A nanobody for a basic, greasy patch on a VapC45 PIN-like domain

The target is the VapC45 PIN-like domain-containing protein from Cytophagales, and the chain modelled here may be only one domain of it. PIN domains are best known as the fold of many RNA-cutting enzymes. The binder is a nanobody, a single antibody domain that reaches its target mainly through three loops, CDR1, CDR2 and CDR3. Residues are numbered sequentially along each chain, not by an antibody scheme.

Target sequence: MPILLLDENLPKKLKYRFGEGYDVTTVPERGWSSLKNGELLKAMHDAGIEFLITADKNLSYQQNYQKLGIKLIVLNTVDNQYEFVLPFVPKIKALFGQDIIQDYNWIDL

Starting binder sequence: QVQLVESGGGLVQVGGSLRLSCVVSGSVSSIYGMGWYRQAPGKRREMVADIYLFDVTEYAGSVKGRFTISRDNAKKTSYLQMNNVKPEDTGVYYCRLETEPIYWGQGTQVTVSS

Predicted complex (target, then binder):
């Protein structure tokens, strides 16, 4: 069962839309709101959380995510408000129907 | 007062087709999505289909390829086209409105018979 972390700038209630088969948590829920990107990735590694869902398109320039065993799911959204990110949920879930999930995943609607 | 009115339920033969409609009446602020859920006797209510902004859809695995959700925003209506129905599709189908707060319809019975 994949453990997914929702980045701070994504609406918390999105976690409730994944349904069964997913363990979704959020940056604020974990107490990680003050962590910078490198610190966040290390905290995820130490907690055994492999997947980060984010709208931050610049995270891919930080190569240490791969060495930490973290896979990025980057949402190409026009707006981080709930109604705009909600349609991404089925797209994110489609990744987990594949045999192999890449380290970097760019999600379009 | 917001109401969701389902219609189109009833008896359908295995392999047949049925179309459900859900009309939203009353004033709602923002509709983020519309959906159909179902409940068979002794089972939990489960998602069947959802439709979101930009007409992005999501289906339960058990109905994918057989059911199609659509909507008419001008009529504040969602539709569930049920094709090639199976006995396991029997249940009460509820319309769901993704809003603040979430609204549910009263349900319409679908019974698949051989």
């Amino acid at each position: 069962m994949p453990i997914l972390l929702l980045d701070e700038n994504l609406p918390k209630k999105l976690k409730y839309r994944f349904g069964e088969g997913y363990d979704v948590t959020t940056v604020p829920e974990r107490g990680w709101s003050s962590l910078k990107n490198g610190e966040l990735l290390k905290a995820m590694h130490d907690a055994g959380i492999e997947f980060l869902i984010t709208a931050d398109k610049n995270l891919s320039y930080q190569q240490n995510y791969q060495k930490l065993g973290i896979k990025l799911i980057v949402l190409n959204t026009v707006d981080n408000q709930y109604e705009f990110v909600l349609p991404f949920v089925p797209k994110i879930k489609a990744l987990f129907g594949q045999d192999i999930i890449q380290d970097y995943n760019w999600i379009d609607l | 007062q917001v109401q969701l009115v389902e219609s189109g339920g009833g008896l359908v033969q295995v392999g047949g087709s049925l179309r459900l409609s859900c009309v939203v009446s009353g004033s709602v602020s923002s509709i983020y999505g519309m959906g159909w859920y179902r409940q068979a006797p002794g089972k939990r209510r489960e998602m069947v289909a959802d439709i979101y902004l930009f007409d992005v859809t999501e289906y339960a695995g058990s109905v994918k390829g057989r059911f199609t959700i659509s909507r008419d925003n001008a009529k504040k209506t969602s539709y569930l086209q049920m094709n090639n129905v199976k006995p396991e599709d029997t249940g009460v189908y509820y319309c769901r409105l993704e809003t603040e707060p979430i609204y549910w319809g009263q349900g319409t019975q679908v019974t698949v018979s051989s």

The site poses a mixed chemical problem. Most of it is helical, and it carries a cluster of positive charge from target residues K13, R17, K91 and K93. Beside that lies a greasy, partly aromatic surface made by target Y82, F84, L86, P87 and P90, with L109 contributed by a loop and a lone acid, E83, in between. A binder has to answer the charge and cover the grease at once.

The starting binder divides the work among its loops. In CDR1, Y32 lies against target Y82 and E83. In CDR2, D50 forms a salt bridge with target R17, Y52 hydrogen-bonds to R17 and covers L86, P87 and P90, L53 meets E83, F54 sits on F84 and L109, V56 touches P87 and L109, and E58 reaches P90 and pairs with K93. In CDR3, E98 pairs with R17, hydrogen-bonds to Y82 and touches L86, while E100 pairs with K13. R96 is the oddity, a positive charge close to the target's own R17.

Every structure and every effect described here is computed by a structure prediction model, and no experiment has confirmed any of it. Each variant is built on the incumbent, the best design so far.

Introducing F54→Y into the binder is predicted to leave its affinity for the target unchanged, so the incumbent stays. Phenylalanine 54, in CDR2, rests on target F84 and L109; tyrosine keeps L109 but loses F84. The likely reason for the small effect is that the two side chains are nearly the same size and both aromatic, differing by one hydroxyl.

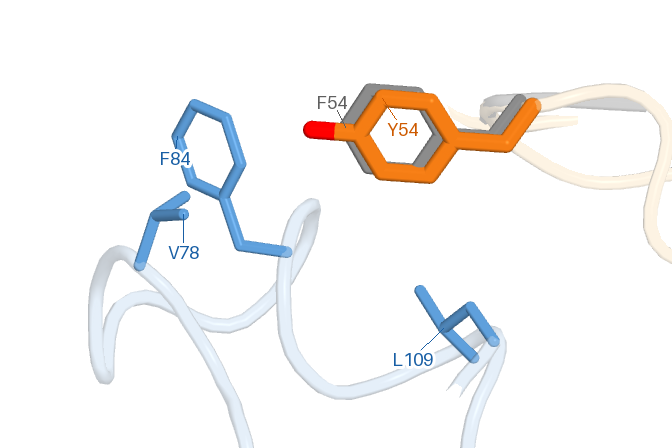
Close-up of F54→Y, with the old side chain in gray, the new one in orange and target residues V78, F84 and L109 in blue. The close-ups each come from a single predicted structure, whose polar contacts are dashed; the text follows the consensus of the predictions, so the two can differ.

Predicted affinity, Y32→R: a large decline from the incumbent, which is kept. Tyrosine 32 in CDR1 lies against target Y82 and E83, and the model cannot settle on a placement for the arginine that replaces it. Arginine could in principle pair with E83, but it gives up an aromatic face for a charged chain, which probably suits the contact with Y82 less well.

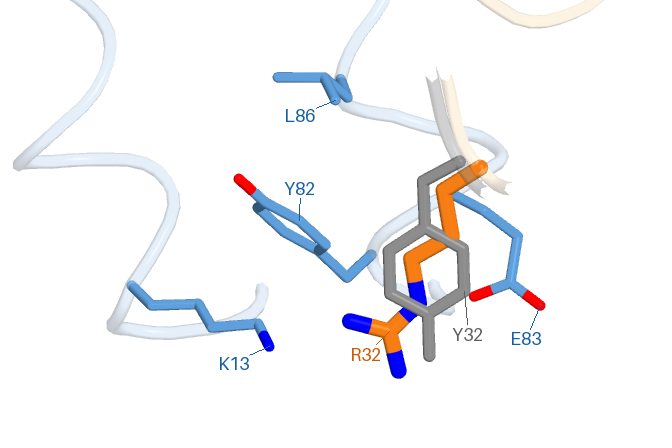
Close-up of Y32→R with target residues K13, Y82, E83 and L86.

Provided Y32→H + Y52→A is present, the binder's hold on the target is expected to loosen severely, and the incumbent stands. Y32 covers target Y82 and E83, while Y52 in CDR2 hydrogen-bonds to R17 and covers L86, P87 and P90. Neither replacement is placed reliably. Alanine is far too small to cover what tyrosine covers, which may contribute, but the two changes come together and the loss cannot be divided between them.

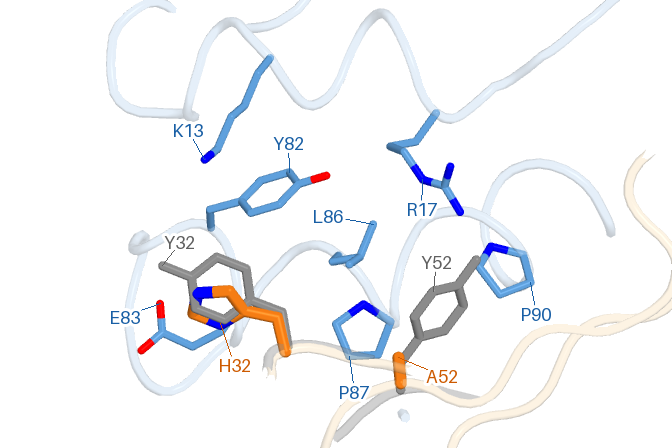
Close-up of Y32→H + Y52→A, laid onto the earlier design's pose, with target residues K13, R17, Y82, E83, L86, P87 and P90.

The model suggests that Y52→L + E58→S leaves affinity for the target far lower than before; the incumbent is unchanged. Both positions are in CDR2. Leucine 52 is greasy but lacks the aromatic ring that covers L86, P87 and P90, and serine 58 has no charge to offer target K93, which E58 pairs with. The model commits to no position for either new residue. Losing the acid opposite a lysine is a plausible part of the cost, though the pair does not show how large a part.

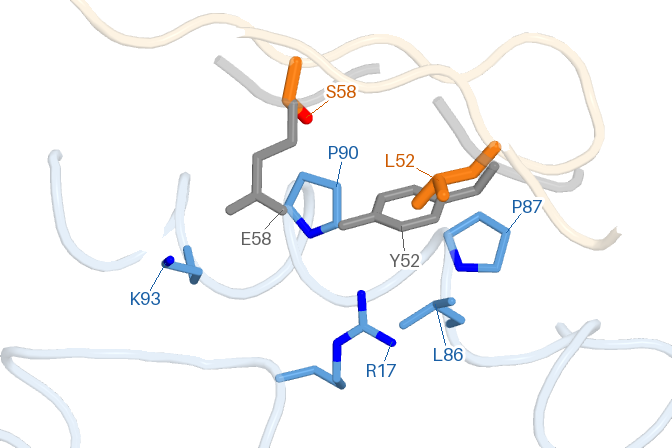
Close-up of Y52→L + E58→S with target residues R17, L86, P87, P90 and K93.

Predicted binding by the R96→D variant trails that of the incumbent by a wide margin, so R96 remains. On paper the change looks attractive, since R96 in CDR3 places a positive charge near the target's positive R17 and aspartate would reverse it. Yet the predicted pose becomes unreliable. One possible reading is that R96 helps balance the binder's own acids nearby, D50 and E98, and that a further acid among them is unwelcome.

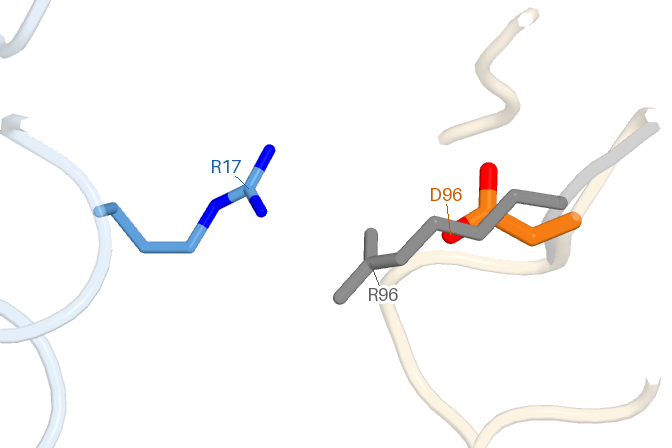
Close-up of R96→D, laid onto the earlier design's pose, with target residue R17.

F54→L, predicted call: worse, and the incumbent is kept. Like the tyrosine tried at this CDR2 position, leucine keeps the contact with target L109 and loses the one with F84. The contact list therefore cannot separate the two variants. What does differ is the ring: leucine is greasy but not aromatic, and that may be what this spot misses.

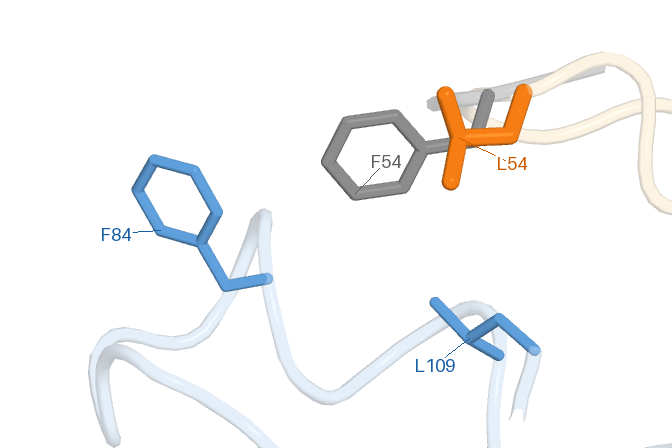
Close-up of F54→L with target residues F84 and L109.

Introducing Y52→H into the binder is predicted to decrease its affinity for the target, and the incumbent stays. Histidine 52 still touches L86 and P87 but no longer reaches P90 or hydrogen-bonds to R17. Elsewhere, Y32 loses its contact with target Y82, and E98 its hydrogen bond to the same residue. Histidine's ring is smaller and more polar than tyrosine's, so it probably covers this greasy surface less completely.

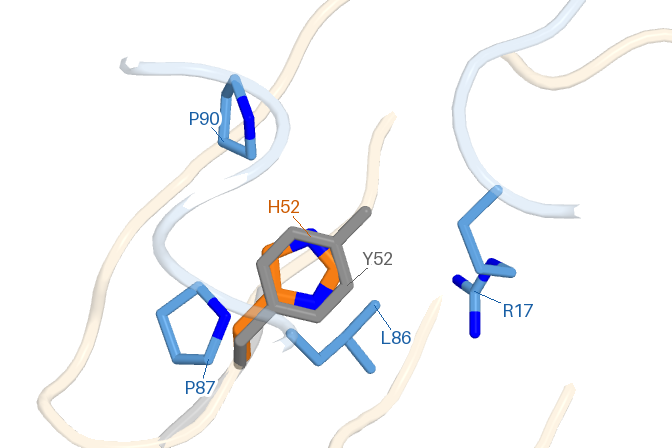
Close-up of Y52→H with target residues R17, L86, P87 and P90.

Predicted affinity, Y52→E: a large decline from the incumbent, which stands. An acid at this CDR2 position might be expected to pair with target R17, but the model finds no dependable placement for it. Glutamate has no ring and carries a charge, a poor match for the leucine and prolines that tyrosine covers, and this probably outweighs any attraction to the arginine.

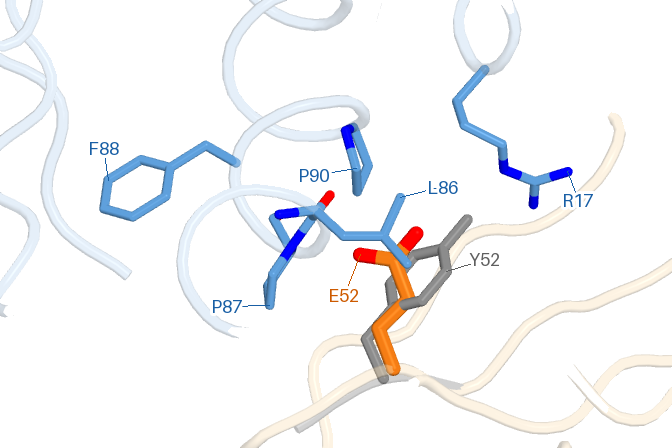
Close-up of Y52→E, laid onto the earlier design's pose, with target residues R17, L86, P87, F88 and P90.

Provided Y32→I + I102→V is present, the binder's hold on the target is expected to tighten, and this variant becomes the new incumbent. Isoleucine 32 in CDR1 keeps the contacts with target Y82 and E83 that tyrosine made. Position 102, in CDR3, has no steady target contact before or after. E98 additionally comes to rest against Y82. A compact greasy side chain plausibly suits position 32, but the variant does not show which of its two changes brings the gain.

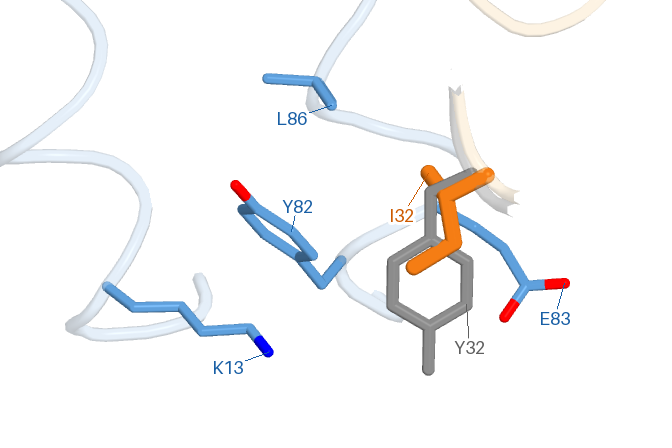
Close-up of Y32→I with target residues K13, Y82, E83 and L86.

The model suggests that D50→A leaves affinity for the target far lower than before, so D50 is retained. In CDR2 this aspartate forms a salt bridge with target R17; alanine touches nothing steadily. The effects spread, with Y52 losing its hydrogen bond to R17 and E98 losing both its hydrogen bond to Y82 and its contact there. Removing a negative charge that faces an arginine is the likeliest cause.

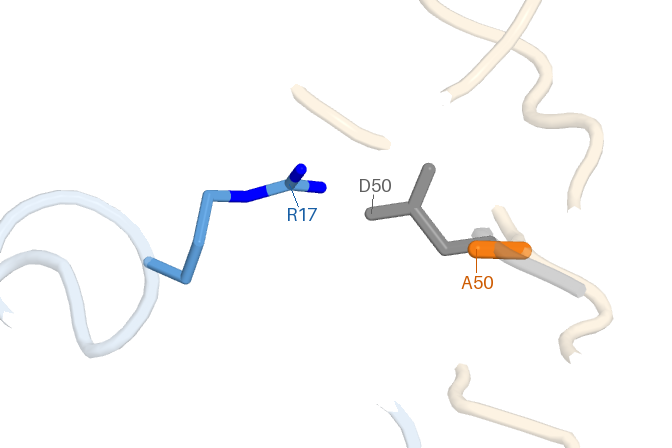
Close-up of D50→A with target residue R17.

Predicted binding by the E100→W variant trails that of the incumbent by a wide margin, and the incumbent stays. Glutamate 100 in CDR3 pairs with target K13, while tryptophan only grazes that lysine. A bulky, uncharged ring is probably a poor partner for a lysine at this point, though the contacts do not say whether the lost charge or the added bulk matters more.

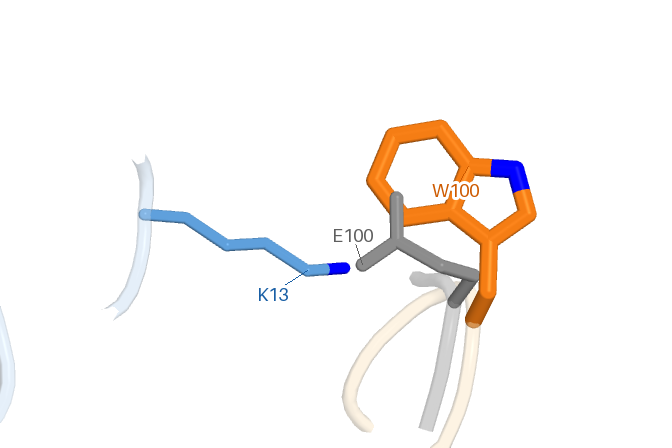
Close-up of E100→W with target residue K13.

P101→D, predicted call: better, and the variant becomes the new incumbent. Position 101, in CDR3, has no steady target contact with either residue. The contact list even shrinks, since E98 leaves L86 and E100 gives up its salt bridge with K13. The contacts therefore do not explain the gain. Proline is unusually rigid, so replacing it may let the loop settle differently, but that is a guess.

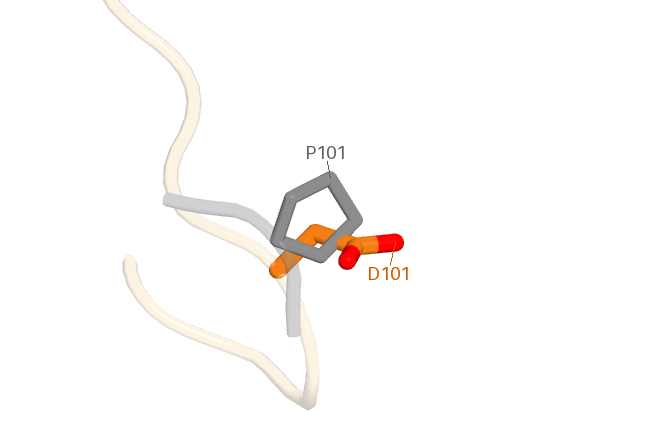
Close-up of P101→D, where no target residue is close enough to be drawn.

Introducing Y52→V + F54→H into the binder is predicted to decrease its affinity for the target greatly, and the incumbent is kept. In the incumbent, Y52 covers L86, P87 and P90, now without its hydrogen bond to R17, and F54 sits on F84 and L109. Neither valine nor histidine gets a trustworthy position. Together they replace two large aromatic side chains with smaller ones, which probably uncovers the greasy surface, but the blame cannot be shared out.

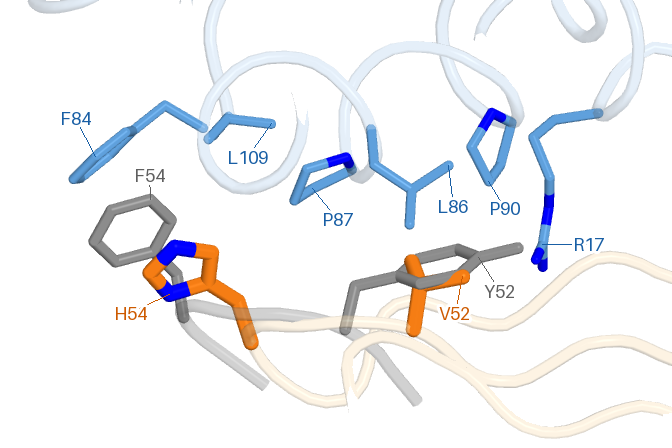
Close-up of Y52→V + F54→H with target residues R17, F84, L86, P87, P90 and L109.

Predicted affinity, D50→E: no departure from the incumbent, which remains in place. Glutamate carries the same negative charge on a side chain one carbon longer, and it keeps the salt bridge with target R17. Charge seems to count for more than exact length here.

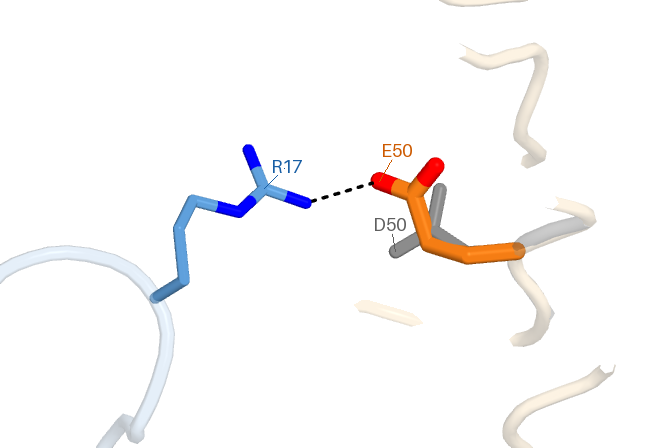
Close-up of D50→E with target residue R17.

Provided R96→K is present, the binder's hold on the target is expected to stay as it was, and the incumbent is kept. Lysine 96 leaves a positive charge near target R17, just as arginine does, and that preserved charge may be why the prediction barely moves. The contacts fit less neatly, because D50 loses its salt bridge with R17 and E98 loses its hydrogen bond and its contact with Y82, all without a predicted penalty.

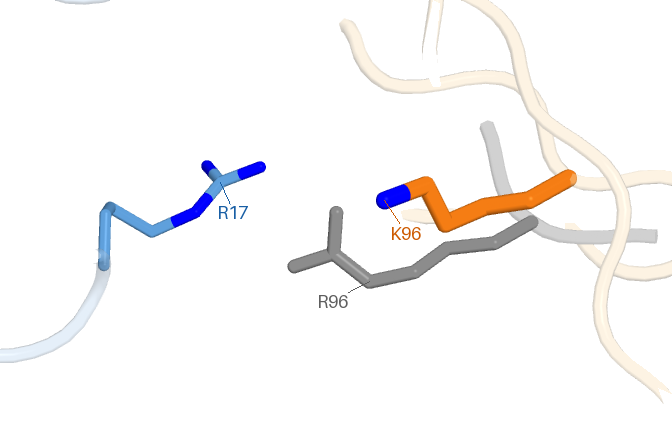
Close-up of R96→K with target residue R17.

The model suggests that G33→S leaves affinity for the target higher than before, and the variant becomes the new incumbent. Glycine 33 in CDR1 makes no steady target contact; serine just grazes R17 and L86. A small polar side chain evidently fits here in the model, but such faint contacts explain the gain only weakly.

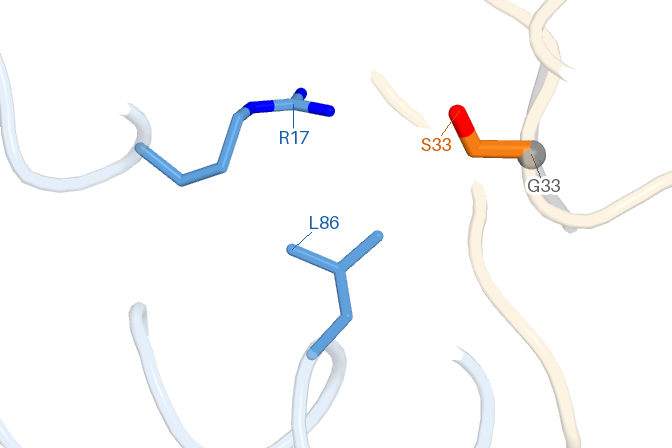
Close-up of G33→S with target residues R17 and L86.

Predicted binding by the E98→W variant trails that of the incumbent by a wide margin, and E98 stays. In the incumbent this CDR3 glutamate forms salt bridges with both K13 and R17, and it also hydrogen-bonds to Y82 and rests against it. Tryptophan is given no convincing position. It cannot supply the negative charge that two basic residues share, which is the probable reason for the loss.

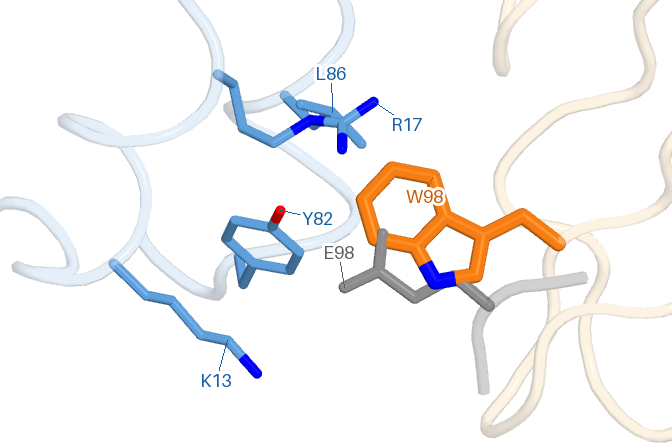
Close-up of E98→W with target residues K13, R17, Y82 and L86.

F54→R, predicted call: much worse, and the incumbent stands. Arginine 54 still touches target L109 but loses F84. Tyrosine shows the same pattern at no predicted cost, so the missing F84 contact is not enough to explain the drop. The added positive charge, on a greasy contact in an already basic site, is the more likely trouble.

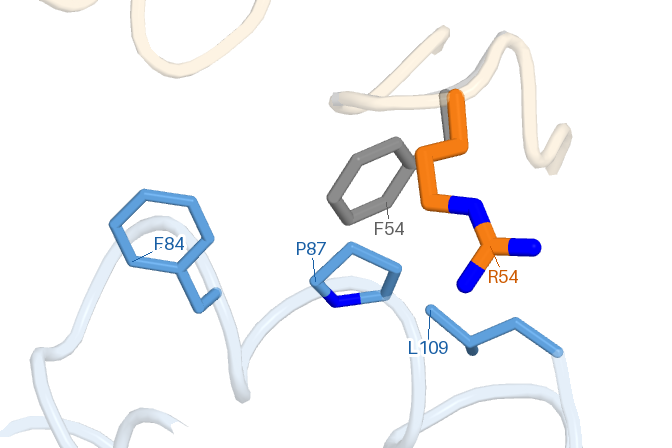
Close-up of F54→R with target residues F84, P87 and L109.

The best design overall is therefore the incumbent carrying Y32→I, I102→V, P101→D and G33→S, and it is predicted to bind far better than the starting nanobody.

Final binder sequence: QVQLVESGGGLVQVGGSLRLSCVVSGSVSSIISMGWYRQAPGKRREMVADIYLFDVTEYAGSVKGRFTISRDNAKKTSYLQMNNVKPEDTGVYYCRLETEDVYWGQGTQVTVSS

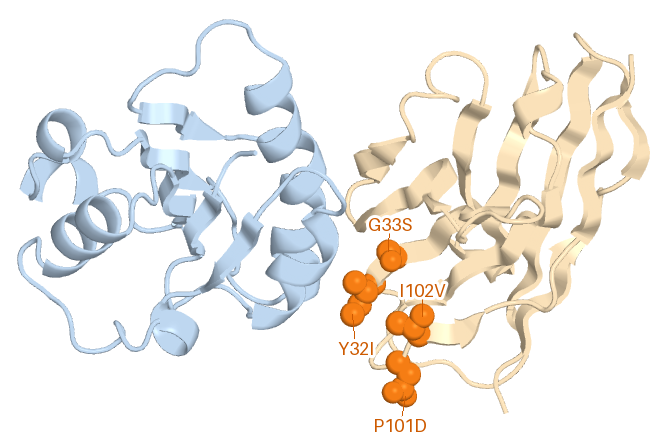
The whole final complex, with the target in pale blue, the binder in pale orange and the side chains that differ from the start as orange spheres.

What this target wants, as far as the predictions go, is acid for its basic residues and broad greasy cover beside them. The predictions favor an acid at position 50 facing R17, where aspartate and glutamate do equally well and alanine does badly, although the lysine variant at 96 loses that salt bridge without penalty. They favor glutamate at 98, which serves K13, R17 and Y82 together. Position 100 tolerates losing its salt bridge with K13, but not tryptophan. Glutamate 58 pairs with K93 and looks worth keeping, though it is tested only alongside a change at 52.

For the greasy surface, the predictions favor tyrosine at 52 over L86, P87 and P90; histidine and glutamate alone are both worse, and the smaller alanine, leucine and valine fail in company with other changes. Position 54 wants an uncharged aromatic, phenylalanine or tyrosine, against L109; leucine is weaker and arginine much weaker. At 32, isoleucine is the favored choice against Y82 and E83, with its share of the credit unsettled, and arginine is to be avoided. L53 and V56 also line the interface but are never varied.

Position 96 keeps its standing with either positive residue and loses it with aspartate, a warning against judging a site by its nearest charge alone. Serine at 33 and aspartate at 101 are favored although contacts account poorly for both, so they are better treated as leads than as rules. Whether any of these nanobodies binds the real protein remains unknown.